The target is the HicB-like antitoxin of toxin-antitoxin system domain-containing protein, from Chloroflexota.

Target sequence: MNMFTFTGILIREDQGYSSLCPELDIASVGKTPQEAKAMLLEAAALHLEGAIEDGLPYLRPVPVEADPRITEPDKVTEVFRFKVDVAVHAYA

Starting binder: ERRRLRGGLFPYGVLRAIGESIGVESYDELSPSEKDELFDRVVDASIEFAASLGVDVREEDFSRADFDRVPRAYFRRERRRRRRQ

Folding the sequences together gives this model.
């Protein structure tokens, strides 16, 4: 069992929210801030567990030109940290 | 006008409905063409859901390689969750 900590960025949209994990280049959406965060957590956990199980690198940092904290700061409503608990298989 | 969003998106409800429909043990039994259809369905549903929120997501924004890993991980986590309950 491994715990990972990442950054979440919450972005206001016309009729909801989007979310981004910039270290993983994983995005999601939701009707509410809570939903967008929950969906991001699920997506990050699935990506992380799958990549680790396959022995692939999981970090995929977005470039600055794709980071809403830089490109669209007025739409960013929250920057938060979240933890992911991943069960992985041993591999040689 | 919709804001363009890049990156993978797998709506929780769609993944849950898929898991309830085909069961956690059945994903690895899907043929390559069945997995292709599943990917297309998830992409279409994700695009439609994002559009309802004013977010522009396109088919080319999804990674098939990421998707091939995601359902296995999803169903594995679902099995663990069910056993703890």
């Amino acid at each position: 069992m491994n715990m990972f900590t990442f950054t979440g960025i919450l972005i206001r949209e016309d009729q909801g929210y989007s979310s981004l994990c910039p270290e993983l280049d994983i995005a999601s959406v939701g009707k509410t801030p809570q939903e967008a965060k929950a969906m991001l957590l699920e997506a990050a956990a699935l990506h992380l567990e799958g990549a680790i199980e396959d022995g692939l690198p999981y970090l995929r940092p977005v470039p600055v030109e794709a980071d809403p904290r830089i490109t669209e700061p007025d739409k960013v409503t929250e920057v938060f940290r979240f933890k992911v608990d991943v069960a992985v298989h041993a591999y040689a | 006008e919709r804001r363009r969003l890049r990156g993978g998106l797998f709506p929780y409800g769609v993944l849950r409905a898929i898991g309830e429909s085909i069961g956690v043990e059945s994903y690895d039994e899907l043929s390559p063409s069945e997995k292709d259809e599943l990917f297309d369905r998830v992409v279409d549903a994700s695009i439609e859901f994002a559009a309802s929120l004013g977010v522009d997501v396109r088919e080319e924004d999804f990674s098939r390689a990421d998707f091939d890993r995601v359902p296995r991980a999803y169903f594995r986590r679902e099995r663990r969750r069910r056993r703890r309950q």

Everything here is computed, not measured: a structure prediction model supplies the poses, and its own score for the interface stands in for the effect of each change.

### Trial 1: G8->N / A73->V

The first trial pairs a swap in the binder's N-terminal loop, G8->N, with one on its third helix, A73->V. The pair is superior by the score and becomes the current lead. G8 meets the target's strand through one backbone-to-backbone hydrogen bond with A27. N8 keeps that bond, adds another with D25, and its side chain also bonds to D25. V73 rests on the target's L46 and E49, as A73 does. A likely reason is that asparagine brings a polar side chain to a polar neighbor where glycine has none, but the trial cannot split the credit between the two swaps.

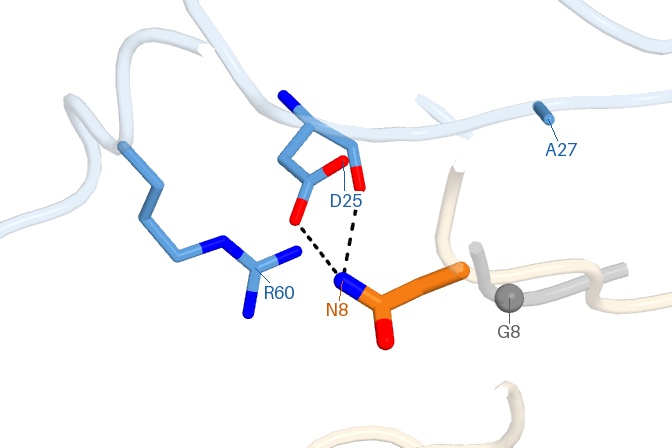
G8->N beside the target's D25, A27 and R60, with the old side chain in gray, the new one in orange and the target's residues in blue. The close-ups each come from a single predicted structure, whose polar contacts are dashed; a bond that most other predictions lack is treated as absent in the text.

### Trial 2: R69->I

R69 sits on the binder's third helix, and here it becomes isoleucine. The swap is inferior by the score, so the current lead stays. R69 lies against the target's G50, D54 and L56, with the target's like-charged R60 close by. I69 keeps only G50. Isoleucine is greasy and uncharged, so it probably offers little to an acidic residue such as D54. Further off, the binder's N8 also loses its side-chain bond to the D25 side chain.

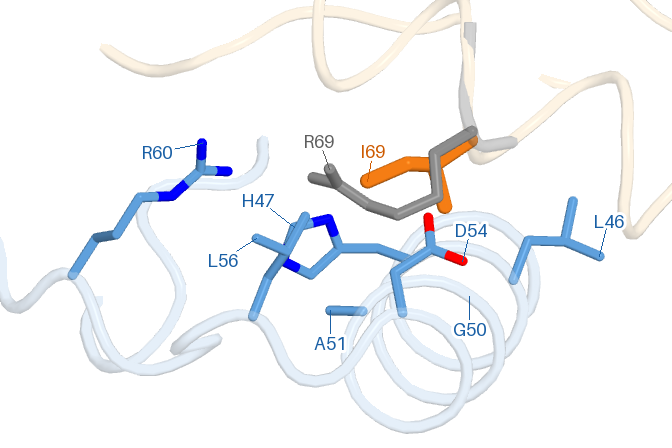
R69->I beside the target's L46, H47, G50, A51, D54, L56 and R60.

### Trial 3: R3->E / D66->S

Two charged binder residues change together: R3 in the N-terminal loop becomes glutamate, and D66 on the third helix becomes serine. By the score the pair is inferior, and the lead is unchanged. R3 forms salt bridges with the target's E13 and E72 and bonds to S18, while D66 forms one with the target's R60. Neither replacement holds a steady contact. Glutamate would place negative charge beside two glutamates, which plausibly repel it. How much the loss at 66 adds is unknown.

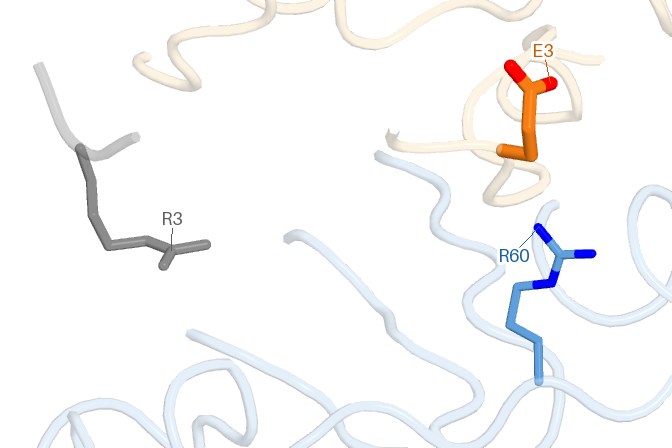
R3->E with the target's R60, the old binder laid onto the new pose.

### Trial 4: R3->F / D66->P

The same two positions change again, this time to phenylalanine at 3 and proline at 66. The result is far inferior by the score, and the current lead stands. The model no longer places the binder with any confidence, so there are no new contacts to read. What is given up is clear: R3's salt bridges to the target's E13 and E72, and D66's to R60. Neither new side chain carries a charge to replace them, which may contribute, but the trial cannot say which swap does the damage.

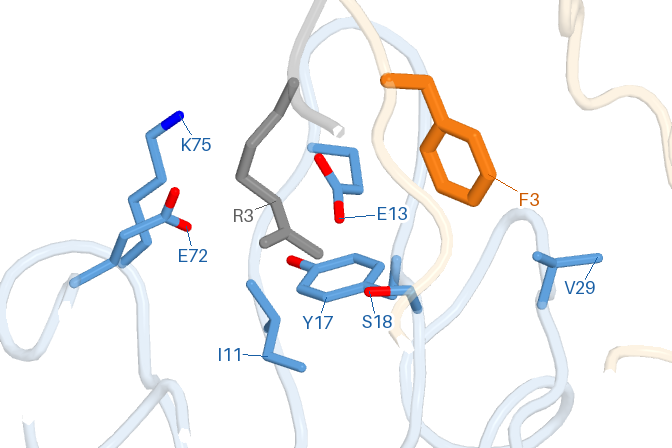
R3->F near the target's I11, E13, Y17, S18, V29, E72 and K75.

### Trial 5: R6->Y / V70->A

This trial joins R6->Y, in the binder's N-terminal loop, to V70->A, on its third helix. It is far inferior by the score, and nothing is carried forward. In the lead, R6 lies against the target's A66, and V70 against L46. With both swapped, the predicted placement is too uncertain to interpret. Alanine is smaller than valine and would cover less of greasy L46, while tyrosine is bulky and uncharged where arginine was. Either could matter, and the pair leaves the question open.

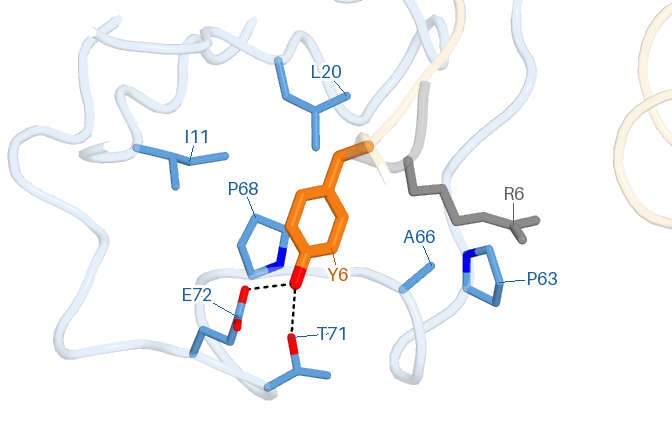
R6->Y near the target's I11, L20, P63, A66, P68, T71 and E72.

### Trial 6: R6->Y

Now R6->Y is tried alone, with V70 left in place. It too is far inferior by the score, and the lead remains. So the tyrosine is enough by itself to cause a large predicted loss, whatever V70->A adds. R6 has just one listed contact, with the target's A66, and the variant again has no trustworthy pose. The contacts therefore don't explain the size of the drop; a poor fit for the bulky ring is only a guess.

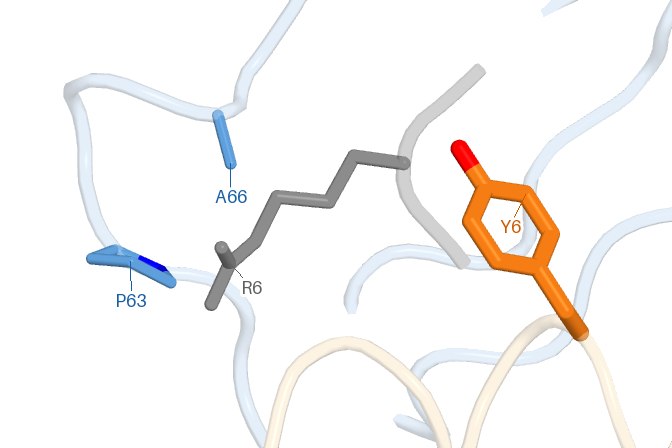
R6->Y near the target's P63 and A66, the variant laid onto the earlier design's pose.

### Trial 7: R69->K

Position 69 on the third helix returns, with lysine in place of arginine. By the score this is level with the current lead, which stays as it is. K69 touches the target's G50 and A51 and gives up R69's contacts with D54 and L56. The binder's N8 loses its side-chain bond to the D25 side chain, just as it does with I69. What lysine keeps, and isoleucine does not, is positive charge near an acidic stretch of the target, a plausible reason that it holds level.

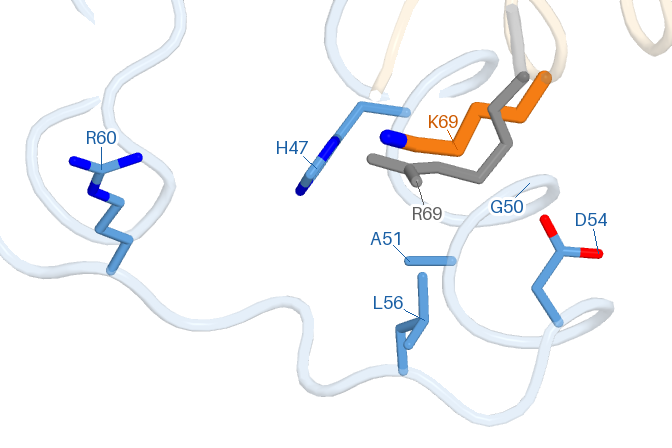
R69->K beside the target's H47, G50, A51, D54, L56 and R60.

### Trial 8: P71->M

P71, also on the third helix, becomes methionine. The swap is superior by the score, and M71 joins the current lead. Yet neither residue has a steady contact with the target. The one nearby change is that the binder's R69 now forms a salt bridge with the target's D54. Proline lacks the backbone hydrogen that helices use for their own bonding, so the gain may come from a better-formed helix. That is an inference; the contacts do not show it.

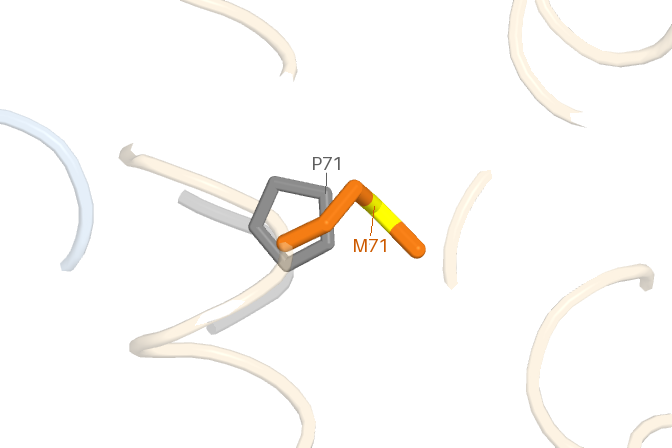
P71->M on the binder's third helix, with no target residue close enough to be drawn.

### Trial 9: R3->W / Y12->L

R3 becomes tryptophan in the N-terminal loop, and Y12, on the first helix, becomes leucine. The pair is about even with the lead by the score, so it is not adopted. R3's salt bridges to the target's E13 and E72 disappear, but W3 lies against I11, L20, A66 and P68. L12 keeps the target's M39 and drops E42 and L46. A large aromatic side chain can cover greasy surface, which perhaps offsets the lost charge pairs. The two effects cannot be separated.

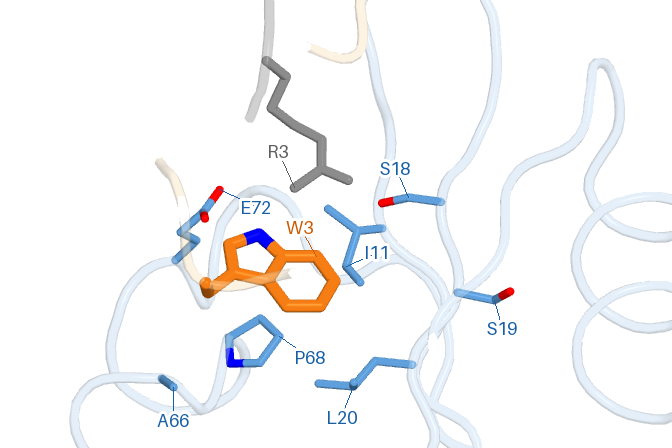
R3->W near the target's I11, S18, S19, L20, A66, P68 and E72, the old binder laid onto the new pose.

### Trial 10: P11->N

P11, at the end of the binder's N-terminal loop, becomes asparagine. This is superior by the score, and N11 is carried forward. P11 only grazes the target's S28 and V29, and N11 does little more, adding a light touch on M39. The clearer change is next door, where the backbone of the binder's F10 now hydrogen-bonds to S28. Swapping rigid proline for a more flexible residue may let the loop settle against the strand, though the contacts only hint at it.

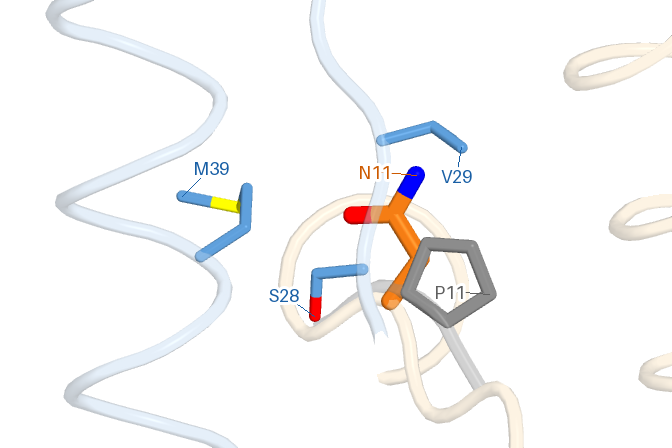
P11->N beside the target's S28, V29 and M39.

### Trial 11: L53->K

L53, on the binder's second helix, becomes lysine. The swap is far inferior by the score, and the lead is kept. L53 lies against the target's Q15, V29, G30 and K31 and shares a backbone-to-backbone bond with Q15. K53 gains a salt bridge with E35, but it loses Q15 altogether and the whole pose shifts. A charged side chain is probably a poor substitute for a greasy one beside V29, and it also sits close to the target's like-charged K31. The new salt bridge does not make up for this.

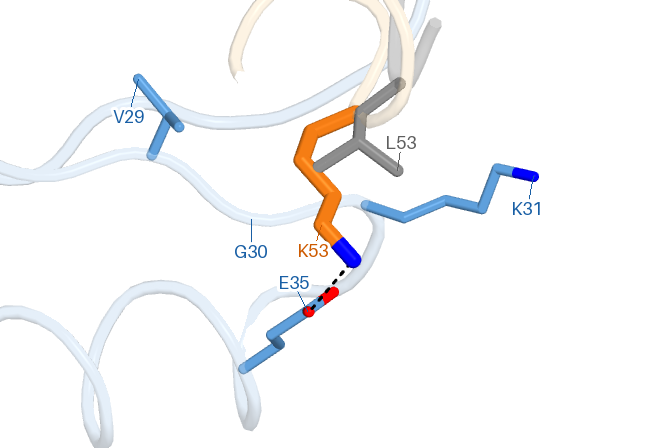
L53->K beside the target's V29, G30, K31 and E35, the old binder laid onto the new pose.

### Trial 12: N8->L

N8, in the loop facing the target's strand, becomes leucine. The score can hardly tell it from the lead, which stays. L8 loses both the side-chain bond to D25's backbone and the backbone pairing with A27, and gains contact with S28. The backbone of the binder's F10 also lets go of A27 and S28. Leucine cannot make side-chain hydrogen bonds, but its greasy contact may partly compensate, so asparagine's bonds here look helpful rather than essential.

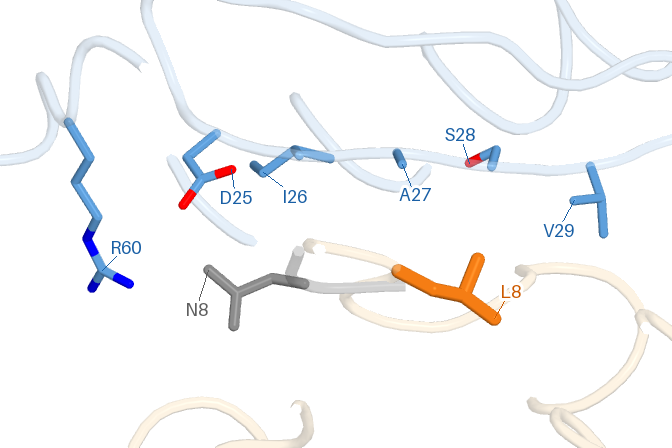
N8->L beside the target's D25, I26, A27, S28, V29 and R60.

### Trial 13: G13->I / R69->N

G13, on the first helix, becomes isoleucine while R69, on the third, becomes asparagine. The pair is far inferior by the score and is dropped. I13 gains contact with the target's E35 and M39, which G13 hardly reaches. N69, however, only brushes G50 and D54, where R69 has a salt bridge with D54. Losing the positive charge fits the pattern at 69, but I13 is bulkier than glycine and may share the blame. Several bonds from the binder's N-terminal loop also change.

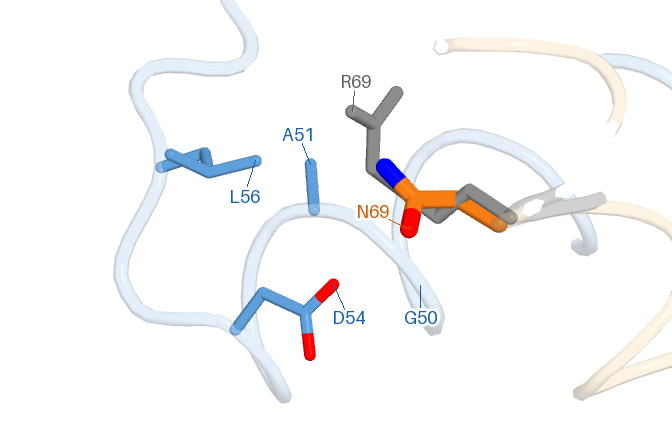
R69->N beside the target's G50, A51, D54 and L56.

### Trial 14: R3->H

R3 is swapped alone, for histidine. It matches the current lead by the score without displacing it. H3 stays with the target's E13 and E72, trading salt bridges for hydrogen bonds, and loses I11. A polar side chain that can still bond to the two glutamates is probably why so little changes.

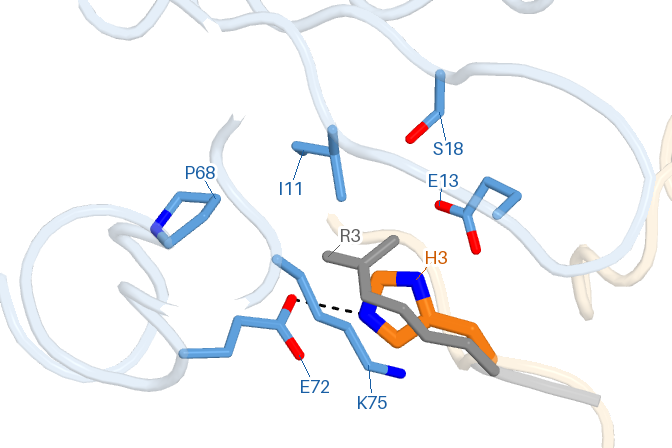
R3->H near the target's I11, E13, S18, P68, E72 and K75.

### Trial 15: F10->L / V73->L

F10 in the loop and V73 on the third helix both become leucine. The pair ends up on a par with the lead by the score, and the lead holds. F10 lies against the target's I26; L10 moves to S28 and V29, and its backbone pairs with V29 in place of A27. L73 keeps L46 but exchanges E49 for G50. All of these side chains are greasy, so one kind of contact may simply be replacing another.

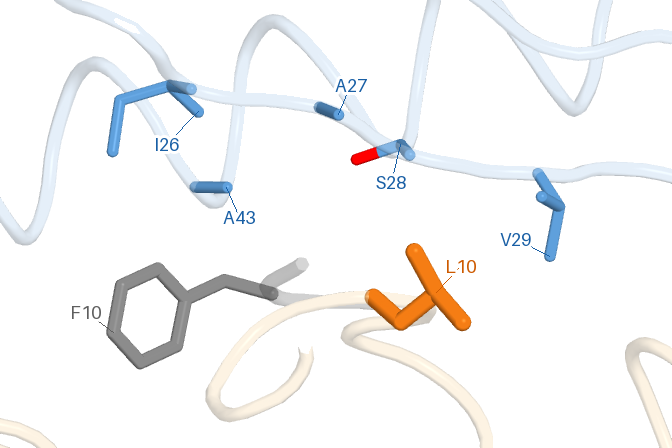
F10->L beside the target's I26, A27, S28, V29 and A43.

### Trial 16: L9->F / F49->Y

L9 in the loop becomes phenylalanine, and F49 on the second helix becomes tyrosine. Together they are superior by the score and enter the lead. L9 touches only the target's S28, while F9 spreads over A27, S28 and V29. Y49 keeps V29, adds K31 and hydrogen-bonds to E35. The larger ring at 9 and the added hydroxyl at 49 both plausibly help, but the trial does not divide the credit.

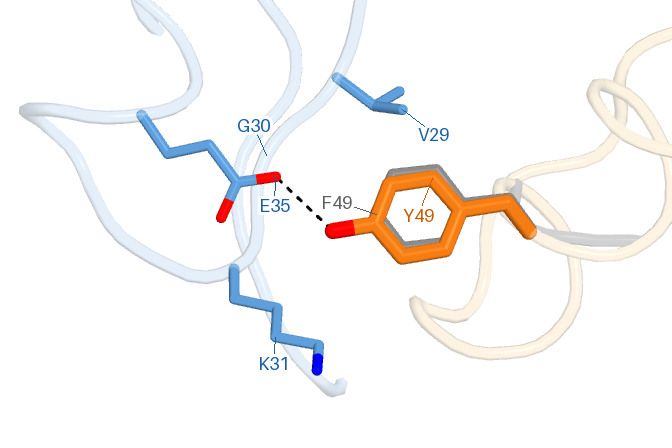
F49->Y beside the target's V29, G30, K31 and E35.

### The final design

The design from this last trial is the overall best, and far superior to the starting binder by the score. It carries G8->N, L9->F, P11->N, F49->Y, P71->M and A73->V.

Final binder: ERRRLRGNFFNYGVLRAIGESIGVESYDELSPSEKDELFDRVVDASIEYAASLGVDVREEDFSRADFDRVMRVYFRRERRRRRRQ

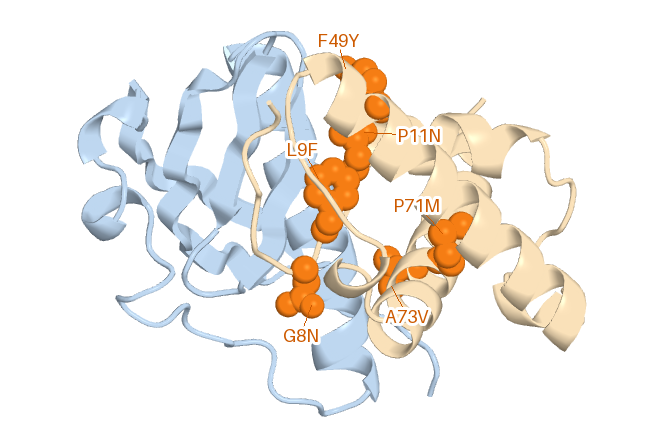
The whole final complex, with the target in pale blue, the binder in pale orange and the side chains that differ from the start as orange spheres.

### What this target wants from a binder

The predictions favor a loop that lines up along the target's strand from D25 to V29. Polar residues suit positions 8 and 11, although leucine at 8 costs little. A broad greasy residue suits 9, with tyrosine at 49 reaching E35; those two were only tested together.

At 53 the predictions favor a greasy side chain against V29 and disfavor lysine clearly. At 3, facing E13 and E72, arginine and histidine both serve, and tryptophan holds level in a pair. Glutamate and phenylalanine fare badly there, but only alongside changes at D66, whose salt bridge with R60 seems worth keeping.

On the third helix, V70, V73 and Y74 cover the target's L46, while R72, R76, R77 and R80 meet its acidic E49, E53 and D54. Those four arginines were never swapped, so their value rests on modelled contacts alone. Position 69 favors positive charge, arginine or lysine, over isoleucine, and probably over asparagine.

Two lessons go beyond the contacts. Tyrosine at 6 is best avoided, even though R6 touches little. And replacing P71, which touches nothing, is predicted to help, so a binder's own shape may matter as much as its contacts.